Mutating a minibinder against a nucleotidyltransferase domain-containing protein

The target was a nucleotidyltransferase domain-containing protein from the Patescibacteria group.

Target sequence: MEIIAEQKLSVAKVAKKFKLKLILIFGSFASGKQRKGSDLDVAILGLKGISFNEEIKIAGELSLIFSKNVDISVLNTANPLLTFQASKNSILLYGNKEDFFKFKIYAFSRYNDYAPYFLMERDLNKKIINSYASR

Starting binder sequence: SLQRYESDGVSVELDSDGNIRKITIPENGELFFQTPDGKLVVVEVEDNNLEVLVLDGKKSVFVKDEVESNIPESVVRAVEEALRRL

The predicted pose of the binder on its target:
């Protein structure tokens, strides 16, 4: 995804206004697999907790900057899977690289602790599929 | 005894002292692993750029480097430097 300098400056103003540490683009736009009309998946990490009202305002301001529907994920309270998804192959839109990498490690650590449960769920799904295939 | 981490075509093998014995990472790849003593490592290779963060509790080291002619060797060097500086 190409982001012009004017957009970056506007995003920085939003980040400072709402005291955000990181703003990331993830999902289809980060991977280059977006389709026409795709929502822009944006993850935000606040220096403090982010209220629902603030989330709505941030989404609105970012939507205007990018002329796209923006789907906000708040990393401060995200579950391990969402946190890891936001960390992997994401584009750093606002924040410093060291903080971004610290977030990546945090996301990996949470996901790794959660992985035994996730793998168990996957194995159950395979068993169900095989049962249908042998009908 | 060796420890191995593998995901999506990237992998690393560590000995019991935490030394990297083998690493596979493409020129646009991302690798996460934990050393035997509990340090967390993330490596990102993007074209010619190489970035590594090592975290141990609240201490961290971030290394920015470039890939030379050999991606595995460049990554090992950067990780070892990050671990040394920690």
């Amino acid at each position: 995804m190409e982001i012009i300098a004017e957009q970056k400056l506007s995003v920085a103003k939003v980040a400072k206004k709402f005291k955000l540490k990181l703003i990331l683009i993830f999902g289809s736009f980060a991977s280059g697999k977006q389709r026409k009309g795709s929502d822009l998946d944006v993850a935000i990490l606040g220096l403090k907790g982010i209220s629902f009202n603030e989330e709505i305002k941030i989404a609105g301001e970012l939507s205007l900057i990018f002329s796209k529907n923006v789907d906000i994920s708040v990393l401060n309270t995200a579950n391990p899977l969402l946190t890891f998804q936001a960390s992997k192959n994401s584009i750093l839109l606002y924040g410093n690289k060291e903080d971004f990498f610290k977030f990546k490690i945090y996301a990996f650590s949470r996901y790794n602790d959660y992985a035994p449960y996730f793998l168990m769920e996957r194995d159950l799904n395979k068993k169900i599929i095989n049962s249908y295939a042998s009908r | 005894s060796l420890q191995r981490y593998e995901s999506d075509g990237v992998s690393v093998e560590l000995d019991s002292d935490g030394n990297i014995r083998k690493i596979t990472i493409p020129e646009n790849g991302e690798l996460f692993f934990q050393t035997p003593d509990g340090k967390l490592v993330v490596v990102e290779v993007e074209d010619n750029n190489l970035e590594v963060l090592v975290l141990d509790g609240k201490k961290s080291v971030f290394v920015k480097d470039e890939v030379e002619s050999n991606i595995p060797e460049s990554v090992v060097r950067a990780v070892e430097e990050a671990l040394r500086r920690l």

All structures and binding changes described here were predicted by computation, and none was measured.

1. The first candidate changed the binder's threonine 24 to asparagine, at a strand 3 position with no steady target contact. Predicted binding by this variant trailed that of the starting design, which remained the current lead. The variant could not be placed reliably on the target, and the contacts did not explain the loss.

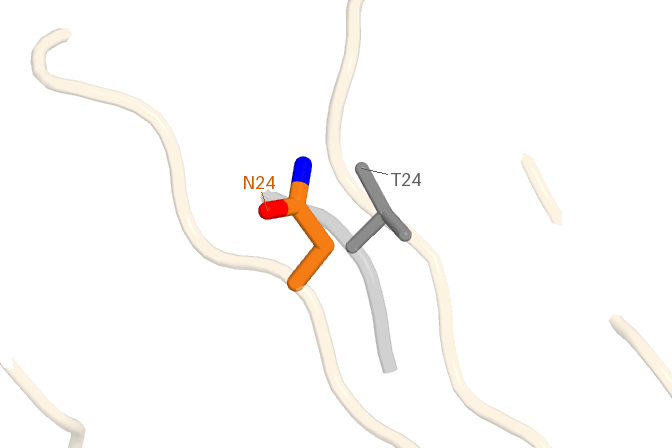
Threonine 24 to asparagine, laid onto the earlier pose, with the old side chain gray, the new one orange, and no target residue (otherwise blue) near enough to draw. Each close-up shows one of several predicted models, with close polar atoms joined by dashes; some don't hold up in repeat predictions, and the text doesn't count them.

2. Leucine 55 to isoleucine altered a strand 6 residue that rested against the target's Ile105. Judged against the current lead, the mutation conferred diminished predicted binding and was dropped. No dependable pose emerged. Isoleucine is as hydrophobic as leucine but branches nearer the backbone, a shape that may have suited this spot poorly.

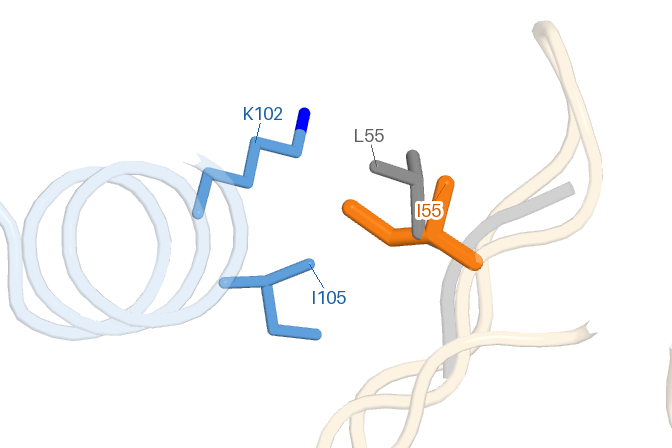
Leucine 55 to isoleucine, with target Lys102 and Ile105.

3. Phenylalanine 33 to isoleucine replaced a strand 4 ring that only grazed the target's Phe108. When it came to this mutation, modelled binding got worse, and the lead stood. The binder's placement became uncertain. With so little direct contact, the ring may have mattered mainly to the binder's own fold.

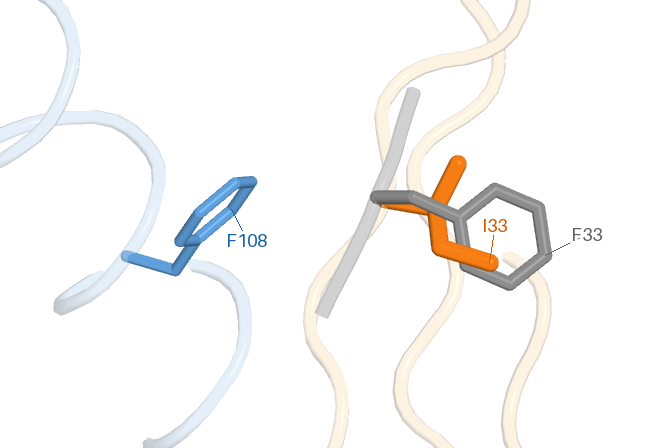
Phenylalanine 33 to isoleucine, laid onto the earlier pose, with target Phe108.

4. Leucine 53 to methionine changed a strand 6 residue lying against the target's Phe101, Lys102 and Ile105. This binder was predicted to outbind the current lead and replaced it. Methionine kept those partners and also reached target Glu98. The pose shifted, with binder Ser7 gaining a hydrogen bond to target Lys88 and binder Phe32 meeting target Phe84. The longer, more flexible side chain probably fitted the helical surface better.

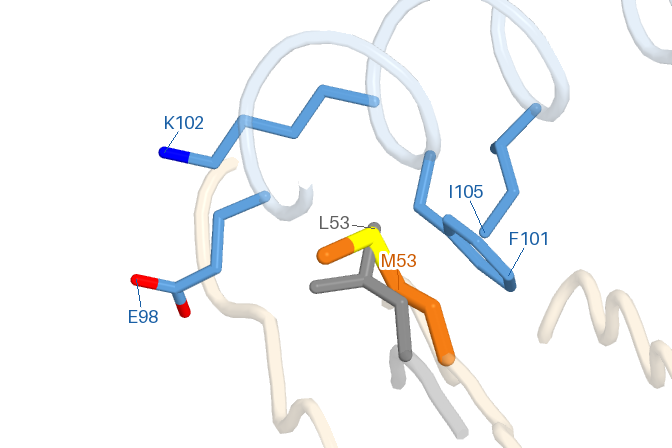
Leucine 53 to methionine, with target Glu98, Phe101, Lys102 and Ile105.

5. This candidate combined leucine 55 to arginine with proline 72 to asparagine. The leucine touched target Ile105, while the proline, in helix 1, had no steady contact. Computed binding surpassed that of the current lead, and both mutations were carried forward. Arginine still lay against Ile105 and added a hydrogen bond to target Ser109, although binder Ser7 and Asp8 lost their links to target Lys88 as the pose moved. Arginine offers a nonpolar stem and a polar tip, which may have helped, but this comparison could not divide the credit.

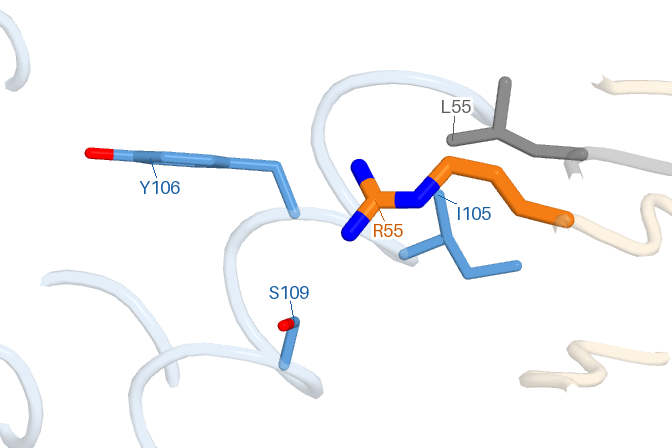
Leucine 55 to arginine, with target Ile105, Tyr106 and Ser109.

6. Glutamate 6 to lysine came with glutamate 30 to asparagine. Glu6, in strand 1, brushed target Arg122. Glu30, in strand 4, formed a salt bridge with target Lys104 and a hydrogen bond to the backbone of target Asn89. Judged against the current lead, the pair conferred greatly diminished predicted binding and was discarded. No reliable complex was obtained. A shorter, neutral asparagine cannot form that salt bridge, a plausible cause, though the charge reversal at position 6 may also have hurt.

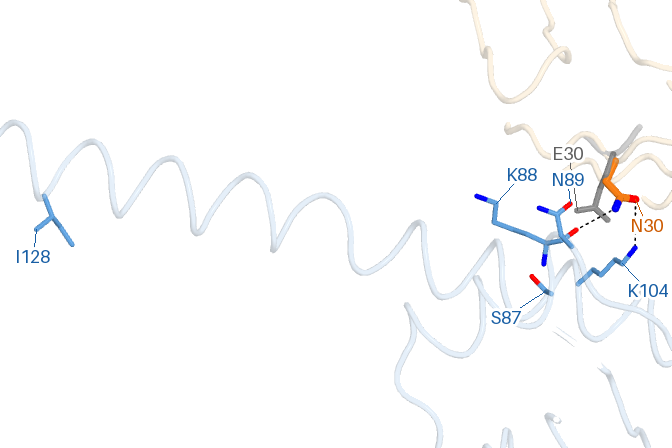
Glutamate 30 to asparagine, with target Lys88, Asn89 and Lys104.

7. Serine 60 to aspartate changed a strand 7 residue in glancing contact with target Lys102. With this mutation, predicted binding got better, and the candidate became the lead. Aspartate also only skimmed Lys102, the pose shifted, and binder Arg55 lost its hydrogen bond to target Ser109. Attraction between the new negative charge and the lysine may have contributed, though no salt bridge appeared.

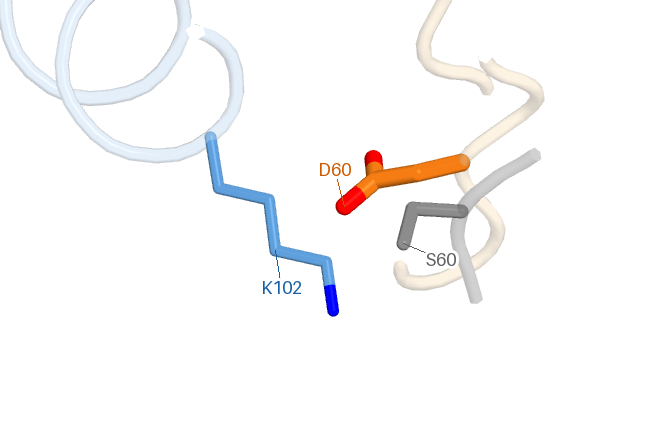
Serine 60 to aspartate, with target Lys102.

8. Three mutations came together: tyrosine 5 to leucine, phenylalanine 32 to tyrosine and methionine 53 to glutamate. Tyr5, in strand 1, touched target Ser131; Phe32, in strand 4, lay against target Phe84, Lys104 and Phe108; and Met53 covered target Phe101, Lys102 and Ile105. This binder was predicted to underperform the current lead by a wide margin and was set aside. It had no trustworthy pose. Placing a hydroxyl and a charge in largely nonpolar patches was probably costly, but no single mutation could be blamed.

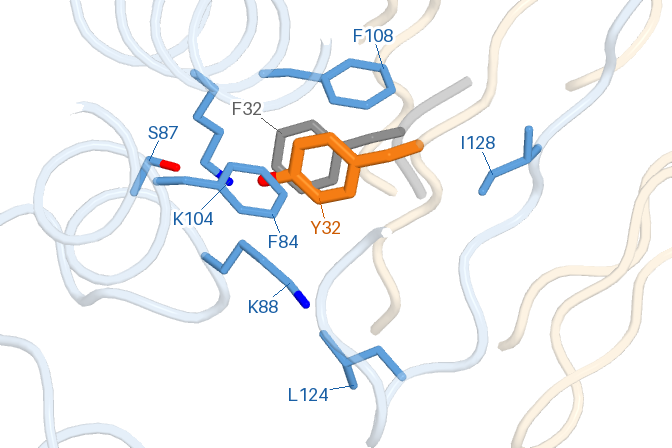
Phenylalanine 32 to tyrosine, with target residues including Phe84, Lys104 and Phe108.

9. Leucine 40 to phenylalanine enlarged a strand 5 residue that contacted target Ile105, Phe108 and Ser109. Predicted binding resembled that of the current lead, so leucine stayed. In a shifted pose, the ring kept Phe108 and Ser109 but left Ile105. The site seemed to tolerate a larger hydrophobic group without profiting from it.

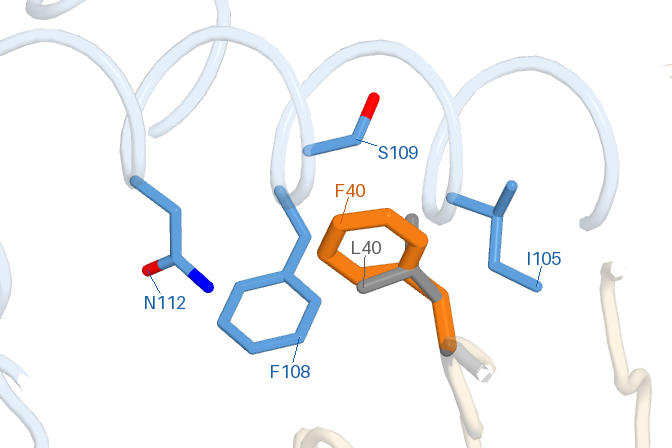
Leucine 40 to phenylalanine, with target Ile105, Phe108, Ser109 and Asn112.

10. Glutamate 6 to asparagine was paired with aspartate 60 to tyrosine. Glu6 now had no steady target contact, and Asp60 grazed target Lys102. Judged against the current lead, the pair conferred much weaker computed binding and was not kept. The docking became uncertain, and the sparse earlier contacts offered little explanation. Both mutations removed negative charge, which may have mattered against this lysine-rich surface.

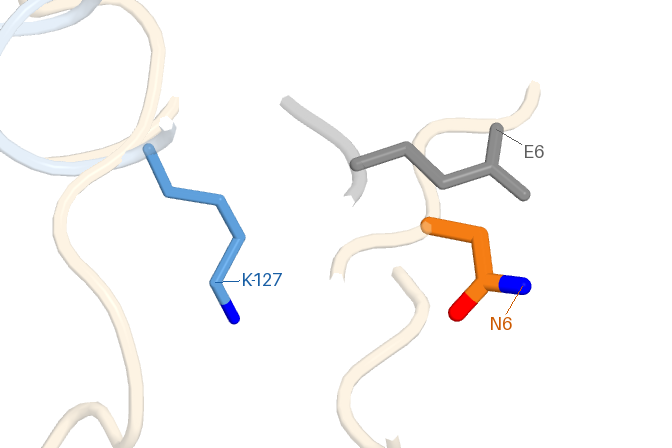
Glutamate 6 to asparagine, laid onto the earlier pose, with target Lys127.

11. This candidate carried threonine 24 to asparagine, proline 26 to serine and glutamate 44 to leucine. Neither Thr24 nor the loop residue Pro26 touched the target steadily. Glu44, in strand 5, formed a salt bridge with target Lys97 and leaned on target Phe101. When it came to this trio, modelled binding got better, and all three entered the lead. Leucine kept Phe101 but gave up the salt bridge, while positions 24 and 26 stayed out of contact. The pose shifted, adding hydrogen bonds from binder Ser7 to target Lys88 and binder Asp8 to target Asn89. A nonpolar neighbour may have suited Phe101 better, although leucine was never tested alone. Asn24, unfavorable by itself earlier, was acceptable in this setting.

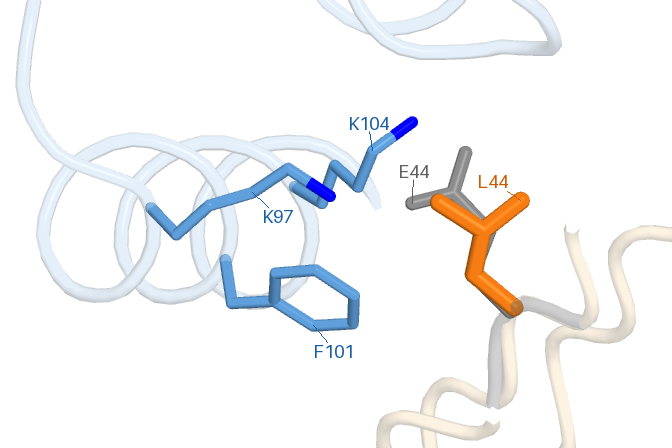
Glutamate 44 to leucine, with target Lys97, Phe101 and Lys104.

12. Arginine 4 to glutamate accompanied phenylalanine 32 to glycine. Arg4, in strand 1, brushed target Arg122, whereas Phe32 sat among target Phe84, Lys88, Lys104 and Phe108. This binder was predicted to underperform the current lead, which was retained. Glu4 made no steady contact and Gly32 scarcely reached Phe108, though binder Glu30 gained packing against Lys104. Loss of the ring was the likelier cause, since glycine has no side chain to fill that space.

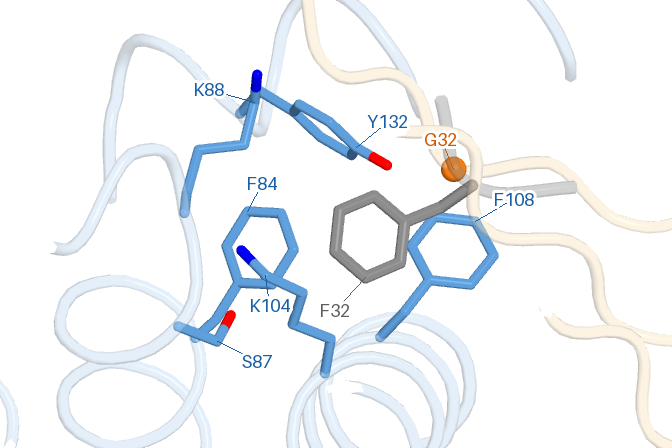
Phenylalanine 32 to glycine, with target residues including Phe84, Lys88, Lys104 and Phe108.

13. Methionine 53 to tryptophan changed the residue covering target Phe101, Lys102 and Ile105. Predicted binding trailed far behind that of the current lead, and methionine stayed. Tryptophan kept Phe101 and Ile105 but lost Lys102, and the pose moved. Among other rearrangements, binder Leu40 traded target Ile105 for Asn112, and binder Val42 traded target Lys104 for Phe108. The bulky, rigid ring probably pushed the sheet out of its preferred seating.

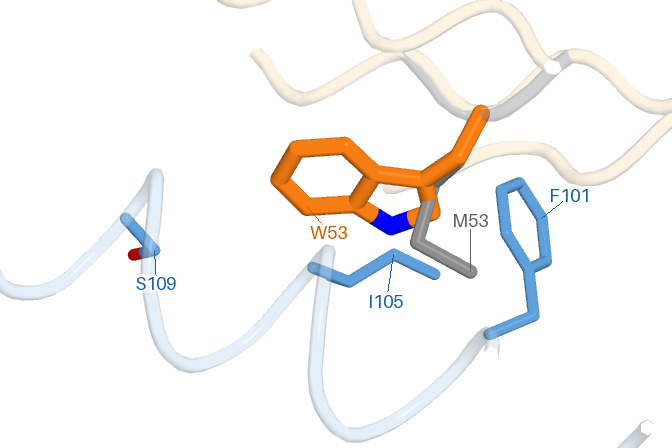
Methionine 53 to tryptophan, with the old binder laid onto the new pose beside target Phe101, Ile105 and Ser109.

14. Asparagine 19 to lysine, methionine 53 to leucine and lysine 58 to aspartate were tried together. Positions 19 and 58 lay in loops without steady target contact, while Met53 touched target Phe101, Lys102 and Ile105. Judged against the current lead, the set conferred diminished predicted binding and was dropped. Leucine kept the same partners and the two loop positions gained none. Binder Asp60 settled against Lys102, and binder Asp8 lost its hydrogen bond to target Asn89. The result agreed with the earlier preference for methionine, although the charge changes may have contributed.

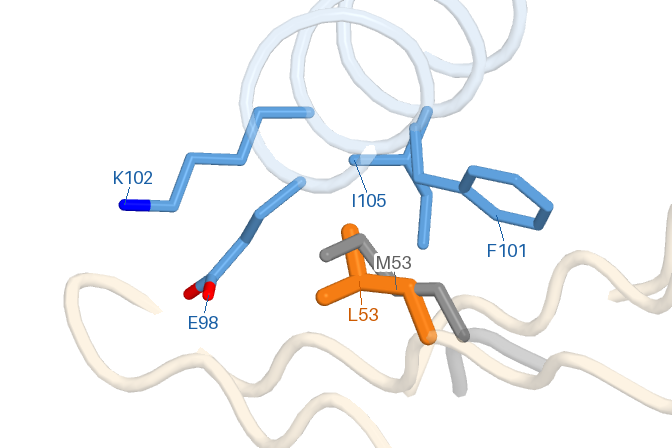
Methionine 53 to leucine, with target Glu98, Phe101, Lys102 and Ile105.

15. Aspartate 8 to glutamate lengthened a loop residue that formed a salt bridge with target Lys88 and a hydrogen bond to target Asn89. Here, expected binding stayed about where it was, and the lead kept aspartate. Glutamate held the hydrogen bond but lost the salt bridge, suggesting that this bridge contributed little.

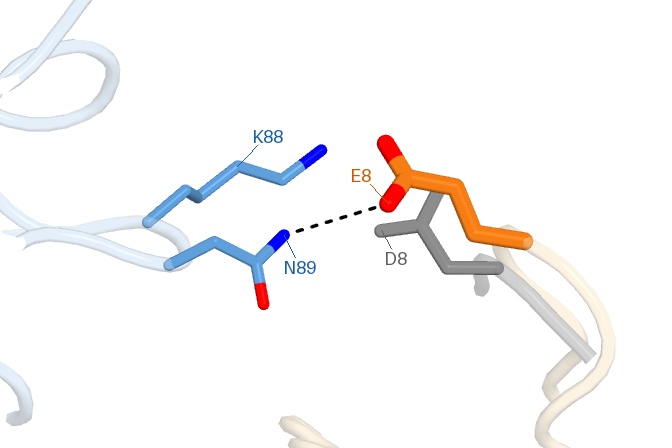
Aspartate 8 to glutamate, with target Lys88 and Asn89.

16. Arginine 55 to glutamine was combined with phenylalanine 62 to arginine. Arg55 touched target Ile105, and Phe62, in strand 7, lay across target Lys97, Glu98 and Phe101. This binder was predicted to underperform the current lead severely and was discarded. Both new residues kept those partners, Arg62 added a salt bridge to Glu98, and binder Gln34 gained a hydrogen bond to target Asn112. However, binder Asp8, Glu30 and Val42 lost contacts with target Asn89, Lys88 and Phe101, respectively. The new polar links apparently could not make up for losing the aromatic ring, the charge at position 55, or both.

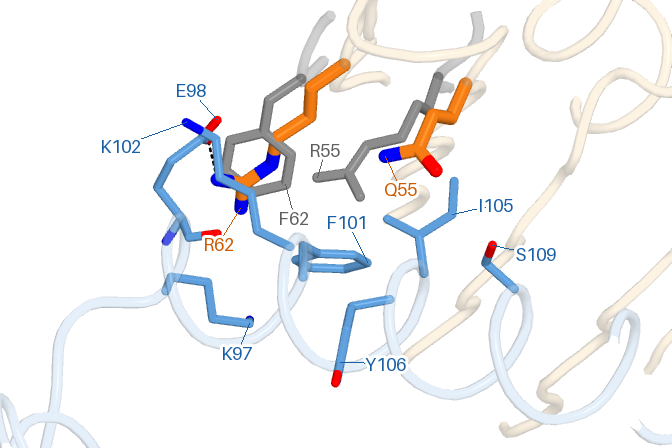
Phenylalanine 62 to arginine and arginine 55 to glutamine, with target residues including Lys97, Glu98, Phe101 and Ile105.

17. Valine 54 to tryptophan enlarged a strand 6 residue that only just reached target Ile105. Computed binding fell far short of that of the current lead, so valine stayed. No convincing pose was found. Side chains alternate faces along a strand, so position 54 probably pointed toward the binder's core, where tryptophan may not have fitted.

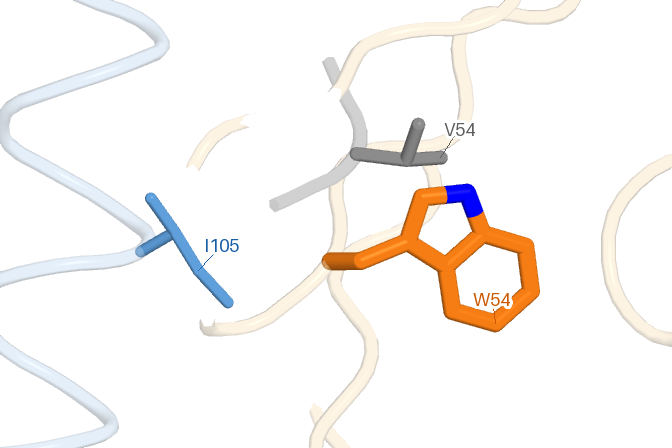
Valine 54 to tryptophan, with target Ile105.

18. Arginine 55 to leucine restored the starting residue at a position touching target Ile105. Judged against the current lead, it conferred greatly diminished predicted binding and was rejected. Leucine still touched Ile105, but binder Asp60 now sat near the like-charged target Glu98, and binder Phe62 lost target Lys97. This single mutation isolated the value of arginine in this background. Its hydrogen bond to target Ser109 had already gone, so its role may have been to offset nearby negative charge.

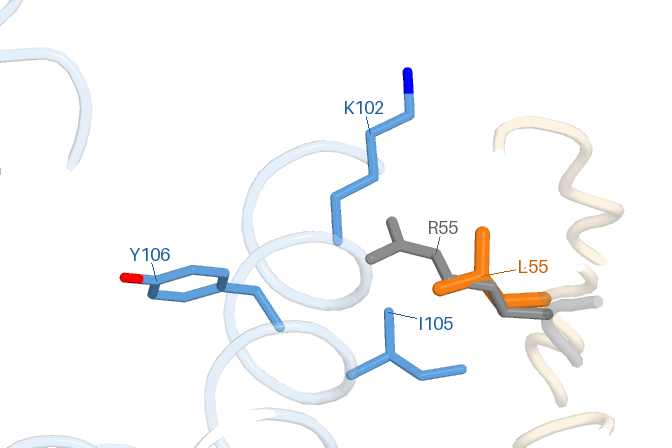
Arginine 55 to leucine, with target Lys102, Ile105 and Tyr106.

The best design was candidate 11, which was predicted to bind far better than the start and had a confidently modelled interface. It carried Asn24, Ser26, Leu44, Met53, Arg55, Asp60 and Asn72.

Final binder sequence: SLQRYESDGVSVELDSDGNIRKINISENGELFFQTPDGKLVVVLVEDNNLEVMVRDGKKDVFVKDEVESNINESVVRAVEEALRRL

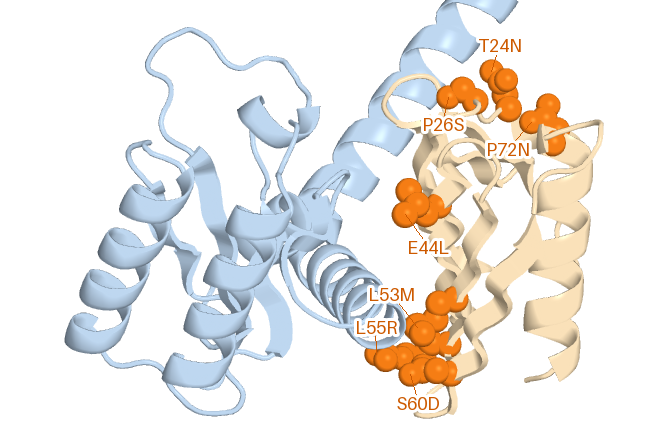
The whole final complex, with the target pale blue, the binder pale orange, and side chains that differ from the start as orange spheres.

The predictions favored a largely nonpolar sheet laid over the target's Phe101, Ile105 and Phe108. On the binder, that meant phenylalanine at 32 and 62, flexible methionine at 53, and hydrophobic residues at 40, 42 and 44, with leucine or phenylalanine serving about equally at 40. Arginine was preferred at 55 and aspartate at 60. Around this patch, acidic binder residues met target lysines: Glu30 paired with Lys104, Glu46 and Glu51 with Lys97, and Asp8, less critically, with Lys88.

The predictions disfavored tryptophan at binder positions 53 or 54, leucine or isoleucine at 55, and isoleucine at 33. They also argued against replacing Glu30, Phe32 or Phe62, or putting an acid at 53, although that evidence came only from combined mutations.